# Substitutions in an antibody Fv against a Micromonospora DUF4288 protein

The target is a DUF4288 domain-containing protein from Micromonospora, possibly just one domain of it.

Target sequence: MARKTYQVIVRGRFAPLDDEQRAALLAKADDHDVFRAKFTEEGTVTYERSLLAFTFRCLVPATDEDGEAVVIGKAEALAAAAVSGIGADYRDLRSVSTDLDNIKIRRREHRYS

Starting Fv, numbered sequentially along each chain: VH: QVQLLESGAELARPGASVKLSCKASGYNSIFSISQWVRQRPGQGLEWIGAIVLNEGITRYSQKFKGKATLTADTSSSTASMQLSSLASEDSAVYYCARIILNTEYWGQGTSVTVSS VL: DIQMTQSPSSLSASLGGKVTITCKANQDIRKYIAWYQHKPGKGPRLLIYYNDTLESGISSRFSGSGSGRDYSFSISNLEPEDAATYYCLQYFSSSPTFGGGTKLEIK

Predicted starting complex, target first:
């Protein structure tokens, strides 16, 4: 059975940050610039120096049976872990996804007969 | 697979404006970045600016602030650069790059000639 | 803006040989450097990003190294198609800058 891969973008707002959290995020801000973002299964988190919001970008492998809600749930779990990993919390998440492996990949897999 | 369609060559008078475009097709993506670079005759490459299509976030070279304005239309996957107050030193080949799914794609360039 | 000093400005080399081009930044750029190939009539081509990572589809004949302010780019086993102008680009700052370029001729 063919596997699908989804490109997912998760956006959220930082929960209130104390002074130490703000200083830590600003110290690393150059590493979290949107122009360094990558779509990987691990994902990348980016934010601006305003520290109001963040964006998480990832790839989610899925089966044909996985619905969009399952895909988004996996991505949002990864985003929450990534935000915790940079020492912050979030207060909301909004996501968009698209099926990355639509027409062209299936054409390549039919190489015989 | 990914195809970049760039707008055609421009001839302009000093003081005029032109708008260059760069449309990407042939892939399904909700995120892309457009970068713009130029080369004046006999000169090296100059980085102009970049825009995140789906977010509208921009970065500009200090030299090109006020000269270049980047915009994007995510639904058509088109990035545009308007060059204003054109002068003879703006005559150059202008290149669009698109970053899609971690891969960087380059156009062939669009010539802009500014003459009186 | 971060200034990138690229050397040499031009060089000639023989088929099958190896060349090395350098870029020096006027401040630490923490390996946020890319290397481009540019041929007349064509768009630039990204070869290497983040100091030493090959772009998809680029031959391992191209390599990069360095740290801090000092970076190098090499082409081994030179082929005729390698004749081009090569540029470094720092993208550590929000205003990336190119080096002056190195024109490579294959003799």
């Amino acid at each position: 059975m063919a596997r699908k891969t989804y490109q997912v973008i998760v956006r959220g707002r930082f929960a209130p940050l104390d002074d130490e959290q703000r200083a830590a995020l600003l110290a690393k801000a150059d590493d979290h610039d949107v122009f360094r973002a990558k779509f990987t299964e691990e994902g990348t988190v980016t934010y601006e120096r305003s520290l109001l919001a963040f964006t998480f970008r990832c790839l989610v492998p899925a089966t044909d049976e996985d619905g969009e809600a399952v895909v988004i749930g996996k991505a949002e779990a990864l985003a929450a872990a990534a935000v915790s990993g940079i020492g912050a919390d979030y207060r909301d998440l909004r996501s968009v996804s698209t099926d990355l492996d639509n027409i062209k990949i299936r054409r390549r897999e039919h190489r015989y007969s | 697979q990914v195809q970049l369609l760039e707008s055609g060559a421009e001839l302009a008078r000093p003081g005029a404006s032109v708008k260059l475009s760069c449309k990407a097709s042939g892939y399904n993506s909700i995120f892309s970045i457009s970068q713009w670079v130029r080369q004046r005759p006999g000169q090296g490459l100059e980085w102009i600016g970049a825009i995140v299509l789906n977010e509208g976030i921009t970065r500009y070279s200090q030299k090109f602030k006020g000269k270049a304005t980047l915009t994007a239309d995510t639904s058509s996957s088109t990035a545009s650069m308007q060059l204003s107050s054109l002068a003879s030193e703006d005559s150059a080949v202008y290149y669009c790059a698109r970053i899609i799914l971690n891969t960087e794609y380059w156009g062939q360039g669009t010539s802009v000639t500014v003459s009186s | 803006d971060i200034q990138m000093t690229q050397s040499p400005s031009s060089l000639s080399a023989s088929l099958g040989g190896k060349v090395t081009i350098t870029c020096k930044a006027n401040q630490d750029i923490r390996k946020y450097i890319a290397w481009y190939q540019h041929k007349p009539g064509k768009g630039p081509r990204l070869l290497i990003y983040y100091n030493d990572t090959l772009e998809s589809g680029i031959s391992s004949r191209f390599s990069g190294s360095g740290s801090g302010r000092d970076y190098s780019f090499s082409i081994s086993n030179l082929e005729p198609e390698d004749a081009a102008t090569y540029y470094c680009l720092q993208y550590f700052s929000s205003s990336p800058t190119f080096g002056g370029g190195t024109k490579l001729e294959i003799k």

All structures and outcomes here come from a computational model and, however plausible, have not been tested by experiment.

1. Isoleucine in place of both heavy Arg59 and heavy Leu101 comes out behind the starting design, our first template, in the prediction. Arg59, in CDR-H2, forms salt bridges with target Asp33 and Glu48 while lying against Phe35, and isoleucine keeps only the Phe35 contact. In CDR-H3, Leu101 rests on target Leu100, whereas Ile101 merely grazes it and Gln7. Light Phe92 gains a contact with target Asp30. Losing the charge pairs is a plausible cause, but either substitution could contribute.

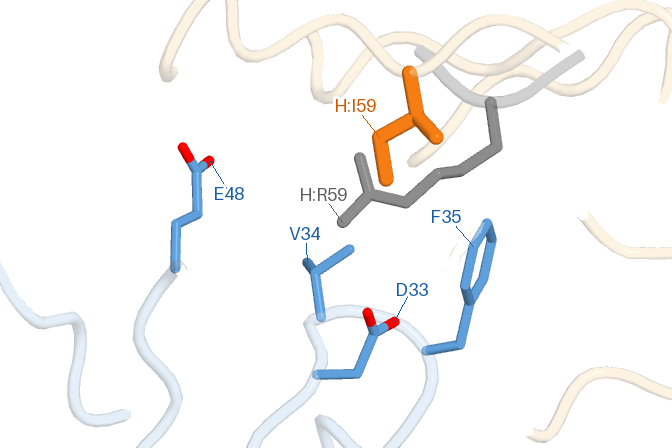
Isoleucine in place of heavy Arg59 near target Asp33, Phe35 and Glu48, with the old side chain gray, the new one orange and target residues blue. Throughout, dashed lines are the polar contacts of just the one model drawn; only those that persist from model to model count as bonds in the text.

2. Serine in place of heavy Asn28 leaves predicted binding about the same. This CDR-H1 asparagine hydrogen-bonds to target Thr98 and the backbone of Asp99. With serine the Fv settles differently and bonds to the backbone of target Asn102 instead, which may compensate. The template is unchanged.

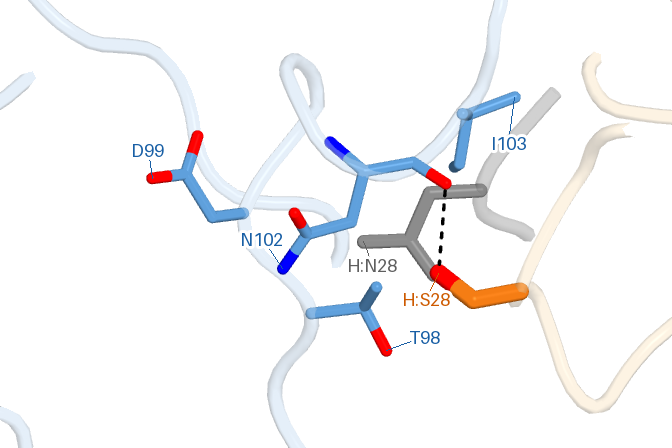
Serine in place of heavy Asn28, with target Thr98, Asp99 and Asn102.

3. Asparagine in place of heavy Leu101 is predicted to improve binding. The nonpolar contact with target Leu100 gives way to a hydrogen bond with Gln7, which heavy Ser29 and Ile30 also engage. Nearby, heavy Phe31 trades target Ile9 for Ala37, heavy Ile57 reaches target Phe35, and heavy Arg59 lets go of target Glu48. An amide partner for Gln7 seems to suit this spot better than a hydrocarbon does. This variant becomes the template.

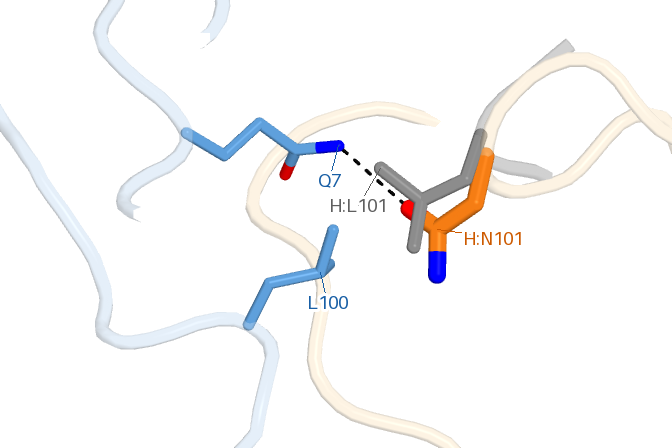
Asparagine in place of heavy Leu101, with target Gln7 and Leu100 and the old binder overlaid on the new pose.

4. With aspartate in place of heavy Gly26 and valine in place of heavy Asn102, the Fv is far less likely to bind, by the model. Gly26 only brushed target Ile103, and Asp26 gains a salt bridge to Arg107. But heavy Asn102, in CDR-H3, lay against target Lys38 and Phe39 and hydrogen-bonded to the Phe39 backbone; valine retains only nonpolar contact with Phe39. The Fv moves, and heavy Asn28 loses the bonds it makes in the template to the backbone of target Asp99 and Asn102. The new salt bridge apparently cannot cover these losses, and neither substitution is kept.

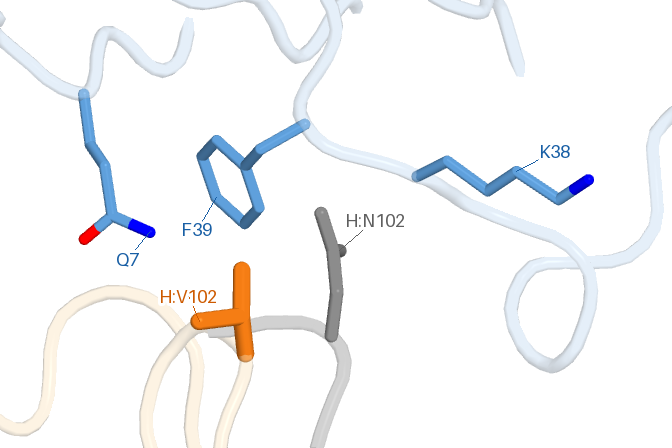
Valine in place of heavy Asn102, with target Gln7, Lys38 and Phe39.

5. Glutamine in place of heavy Asn28, together with alanine in place of heavy Asn102, is predicted to impair binding severely. The longer Gln28 gives up the hydrogen bonds to target Thr98, Asp99 and Asn102 and only skims Ile103 and Arg106. Ala102 finds no lasting partner, and heavy Ile30 loses its backbone bond to target Gln7. Polar anchors in separate loops disappear together, so the blame cannot be divided. The template stays.

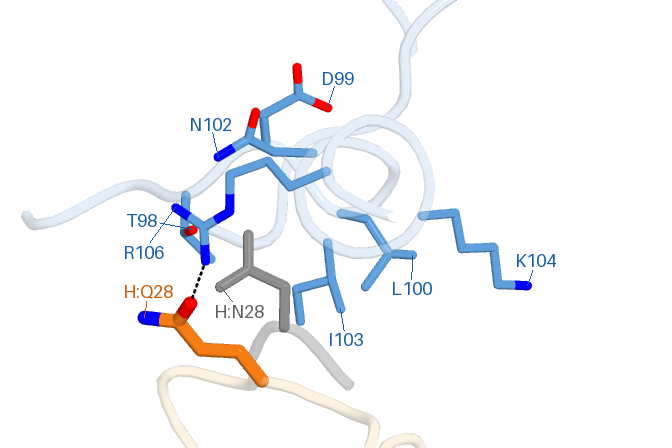
Glutamine in place of heavy Asn28, with target Thr98, Asp99, Asn102, Ile103 and Arg106.

6. Valine in place of heavy Ile30 falls behind the template in the prediction. Isoleucine spreads from CDR-H1 across the target's strands, touching Gln7, Ile9, Val96, Ser97 and Thr98, while its backbone bonds to Gln7. Valine keeps only Ile9. Heavy Asn28 also loses target Thr98, and heavy Phe31 loses target Ala37. Although valine is just a methylene smaller, that bulk probably helps seat the whole loop.

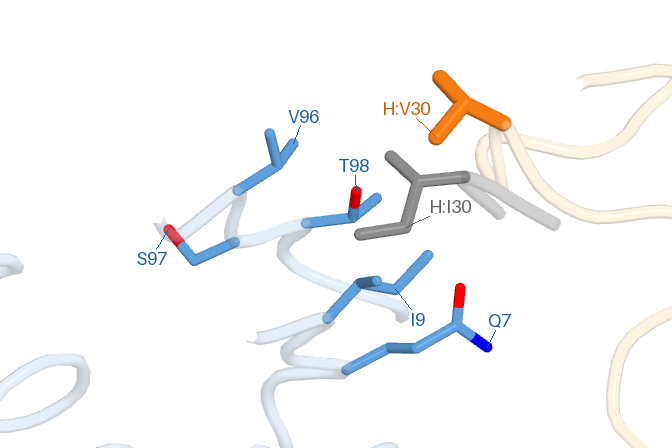
Valine in place of heavy Ile30, with target Gln7, Ile9, Val96, Ser97 and Thr98.

7. Aspartate in place of heavy Glu55 with valine in place of heavy Arg59 makes binding less likely, by the model. Glu55, in CDR-H2, pairs with target Arg11 and Arg57, but the shorter aspartate holds neither here. Val59 still touches target Phe35 but cannot replace the salt bridge to Asp33. The loop thus loses its charge pairing at both positions, a likely explanation, though this variant cannot say which matters more.

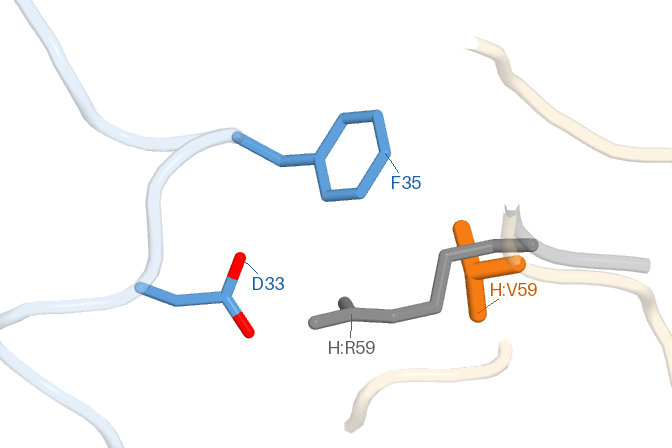
Valine in place of heavy Arg59, with target Asp33 and Phe35.

8. Tyrosine in place of heavy Phe31 comes out far behind in the prediction. The CDR-H1 phenyl ring nestles among target Val34, Ala37, Phe39 and Arg57. Tyrosine touches Ile9 and Phe39 instead, the Fv is displaced, and heavy Asn28 loses its bonds to the target backbone. New contacts, such as heavy Trp47 with target Phe35 and heavy Glu55 with target Thr55, do not rescue it. I infer that this largely nonpolar site has neither room nor a good partner for a hydroxyl.

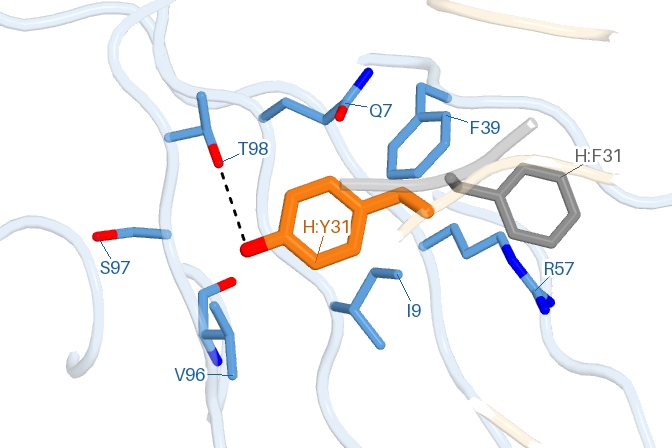
Tyrosine in place of heavy Phe31, with target Ile9, Phe39 and Arg57.

9. Phenylalanine in place of light Tyr32 is predicted to impair binding. The CDR-L1 ring still lies against target Arg36, but without its hydroxyl it cannot hydrogen-bond to Asp31. Elsewhere, heavy Arg59 regains target Glu48 and heavy Phe31 loses target Ala37. Here the hydroxyl has a carboxylate partner, which is probably why it is worth keeping.

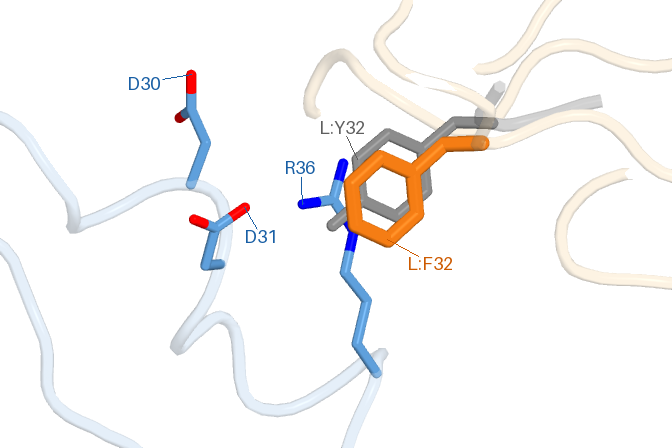
Phenylalanine in place of light Tyr32, with target Asp30, Asp31 and Arg36.

10. Phenylalanine in place of light Tyr91 comes out level with the template in the prediction. This CDR-L3 residue bonds to target Arg36 through its backbone, which phenylalanine does equally well, and light Tyr32 adds a hydrogen bond to the same arginine. The hydroxyl at position 91 appears dispensable, but the substitution is not carried forward.

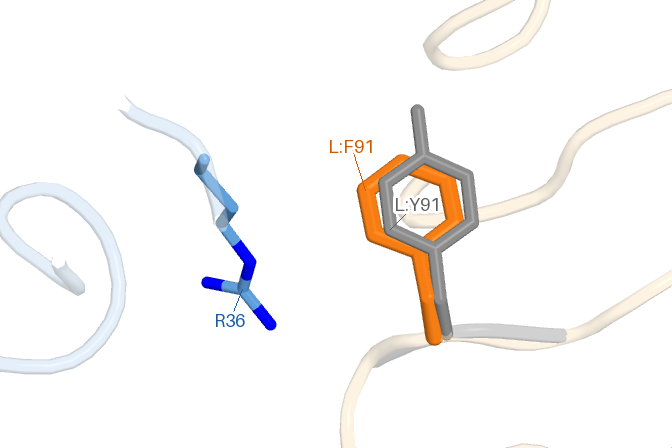
Phenylalanine in place of light Tyr91, with target Arg36.

11. Valine in place of heavy Ala50 and tyrosine in place of heavy Arg59 leave the Fv much less likely to bind, by the model. Position 50, in CDR-H2, touches target Phe35 either way. Tyr59 covers target Asp33, Val34, Phe35 and Glu48 and hydrogen-bonds to Glu48, but the Asp33 salt bridge is gone. The Fv repositions, with heavy Ile33 losing target Phe35 and heavy Phe31 losing target Val34, while heavy Trp47 and Ile57 find new contacts. Crowding around Phe35, the missing charge, or both could be responsible.

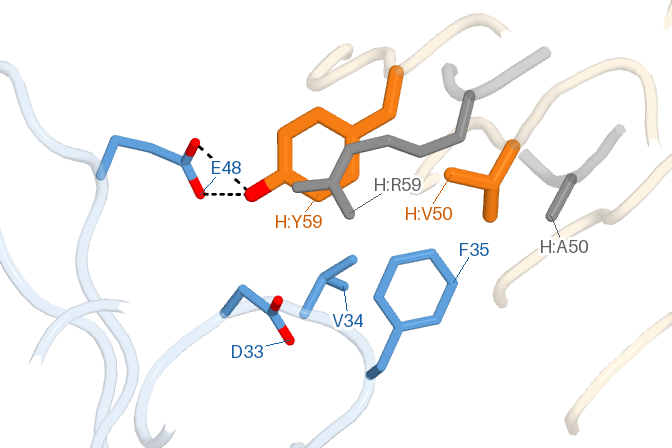
Tyrosine in place of heavy Arg59 and valine in place of heavy Ala50, with target Asp33, Val34, Phe35 and Glu48.

12. With lysine in place of heavy Tyr27, the variant comes out behind in the prediction. Tyrosine hardly reaches target Ile103, and lysine does make contact with target Asn102. However, the Fv sits differently and neighboring heavy Asn28 loses its hydrogen bonds to target Thr98, Asp99 and Asn102, although heavy Arg59 recovers target Glu48. The tyrosine's own contacts do not explain the result; it may support the shape of CDR-H1.

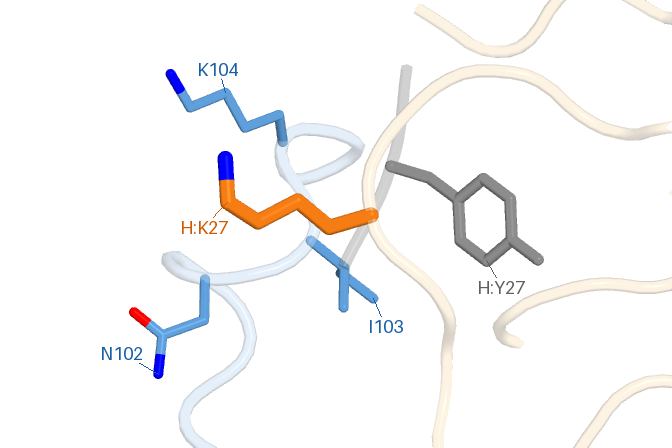
Lysine in place of heavy Tyr27, with target Asn102, Ile103 and Lys104 and the old binder overlaid on the new pose.

13. Threonine in place of heavy Asn28, with leucine back in place of heavy Asn101, is predicted to impair binding. Thr28 only grazes target Thr98, Asp99 and Leu100, making none of asparagine's hydrogen bonds. Leu101 returns to target Leu100 and gives up the Gln7 bond, and the Fv moves. Since variant 3 already favored asparagine at 101, the reversion may account for the decline, leaving threonine's share uncertain. The template remains variant 3.

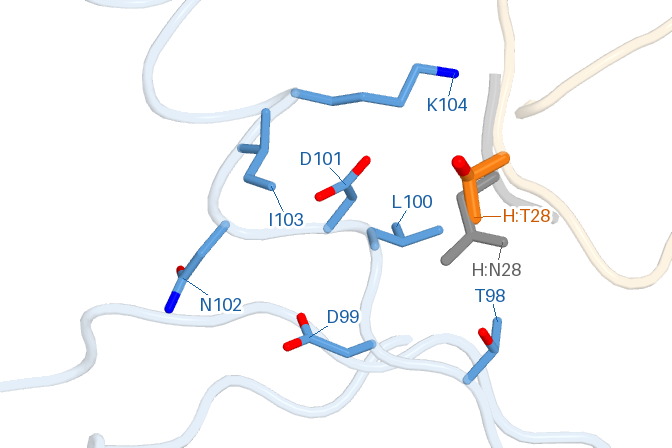
Threonine in place of heavy Asn28, with target Thr98, Asp99, Leu100 and Asn102.

14. Aspartate in place of light Tyr91 and serine in place of light Phe92 come out ahead in the prediction. Both aromatic residues bonded to target Arg36 through their backbones. Asp91 keeps that bond and adds a salt bridge, while Ser92 loses its bond and only brushes target Asp30 and Arg36. Light Arg30 gains a salt bridge to target Asp30, though it also comes close to the like charge of Arg36. Giving Arg36 a counter-charge is an attractive explanation, but serine may help too, and neither was tried alone. Both enter the template.

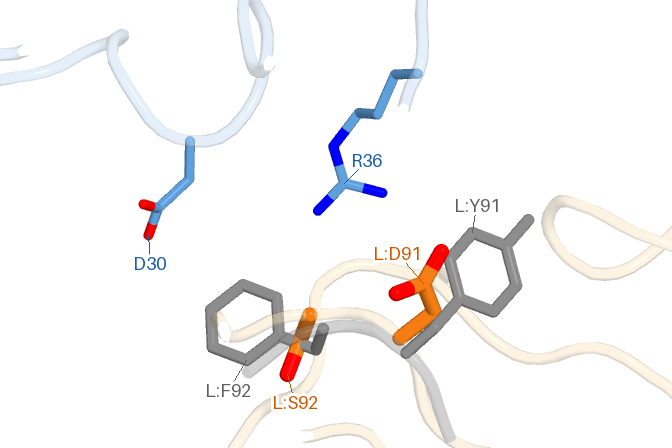
Aspartate in place of light Tyr91 and serine in place of light Phe92, with target Asp30 and Arg36.

15. Aspartate in place of heavy Glu55, this time alone, makes no clear difference to predicted binding. It keeps the salt bridge to target Arg11 and loses the one to Arg57. That suggests the decline in variant 7 owed more to replacing heavy Arg59, although the template differed and Asp55 made no steady contact there. Glutamate stays.

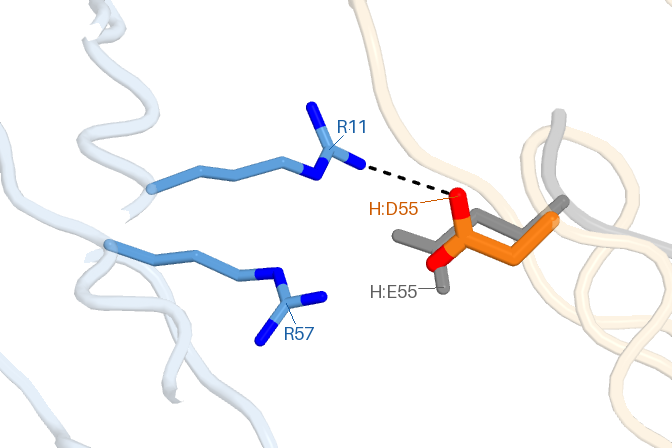
Aspartate in place of heavy Glu55, with target Arg11 and Arg57.

The best design overall is variant 14, carrying heavy Asn101, light Asp91 and light Ser92. It comes out far ahead of the starting Fv in the prediction, and its interface is modelled with confidence.

Final sequence: VH: QVQLLESGAELARPGASVKLSCKASGYNSIFSISQWVRQRPGQGLEWIGAIVLNEGITRYSQKFKGKATLTADTSSSTASMQLSSLASEDSAVYYCARIINNTEYWGQGTSVTVSS VL: DIQMTQSPSSLSASLGGKVTITCKANQDIRKYIAWYQHKPGKGPRLLIYYNDTLESGISSRFSGSGSGRDYSFSISNLEPEDAATYYCLQDSSSSPTFGGGTKLEIK

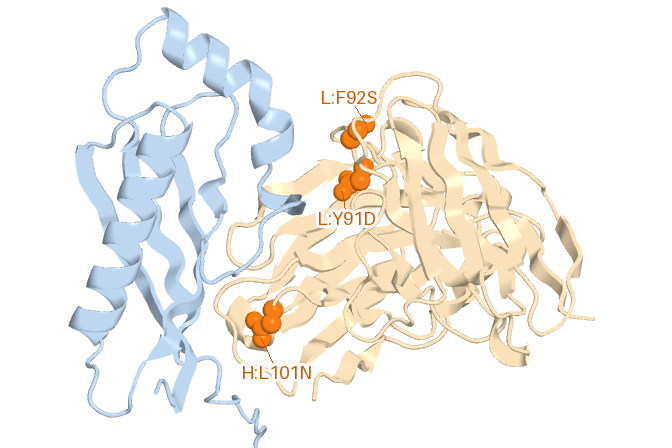
The final complex, with the target pale blue, the binder pale orange and the side chains that differ from the start as orange spheres.

For this target, the predictions favor closely fitted nonpolar side chains surrounded by specific polar partners. Heavy Ile30 should cover the strands around target Ile9 and Val96, and heavy Phe31 should occupy the site beside target Val34 and Phe39. Heavy Ile33, Ala50, Val52 and Ile57 enclose target Phe35. Short polar side chains suit the neighboring positions: heavy Asn101 for target Gln7, heavy Asn28 (serine was tolerated) for the stretch from target Thr98 to Asn102, and probably heavy Asn102 for the target Phe39 backbone.

The model also favors matching the target's charges, with an acid at heavy 55 for Arg11, arginine at heavy 59 for Asp33, and light Asp91, accompanied by Ser92, for Arg36. Light Arg30 and the light Tyr32 hydroxyl serve the acidic patch at target Asp30 and Asp31. The predictions argue against shortening heavy Ile30, adding a hydroxyl to heavy Phe31, removing the one on light Tyr32, or putting lysine at heavy 27. Every variant that replaced heavy Arg59 or Asn102 also fell behind, though always alongside another substitution. A new contact is seldom worth having, by the model, if it unseats CDR-H1.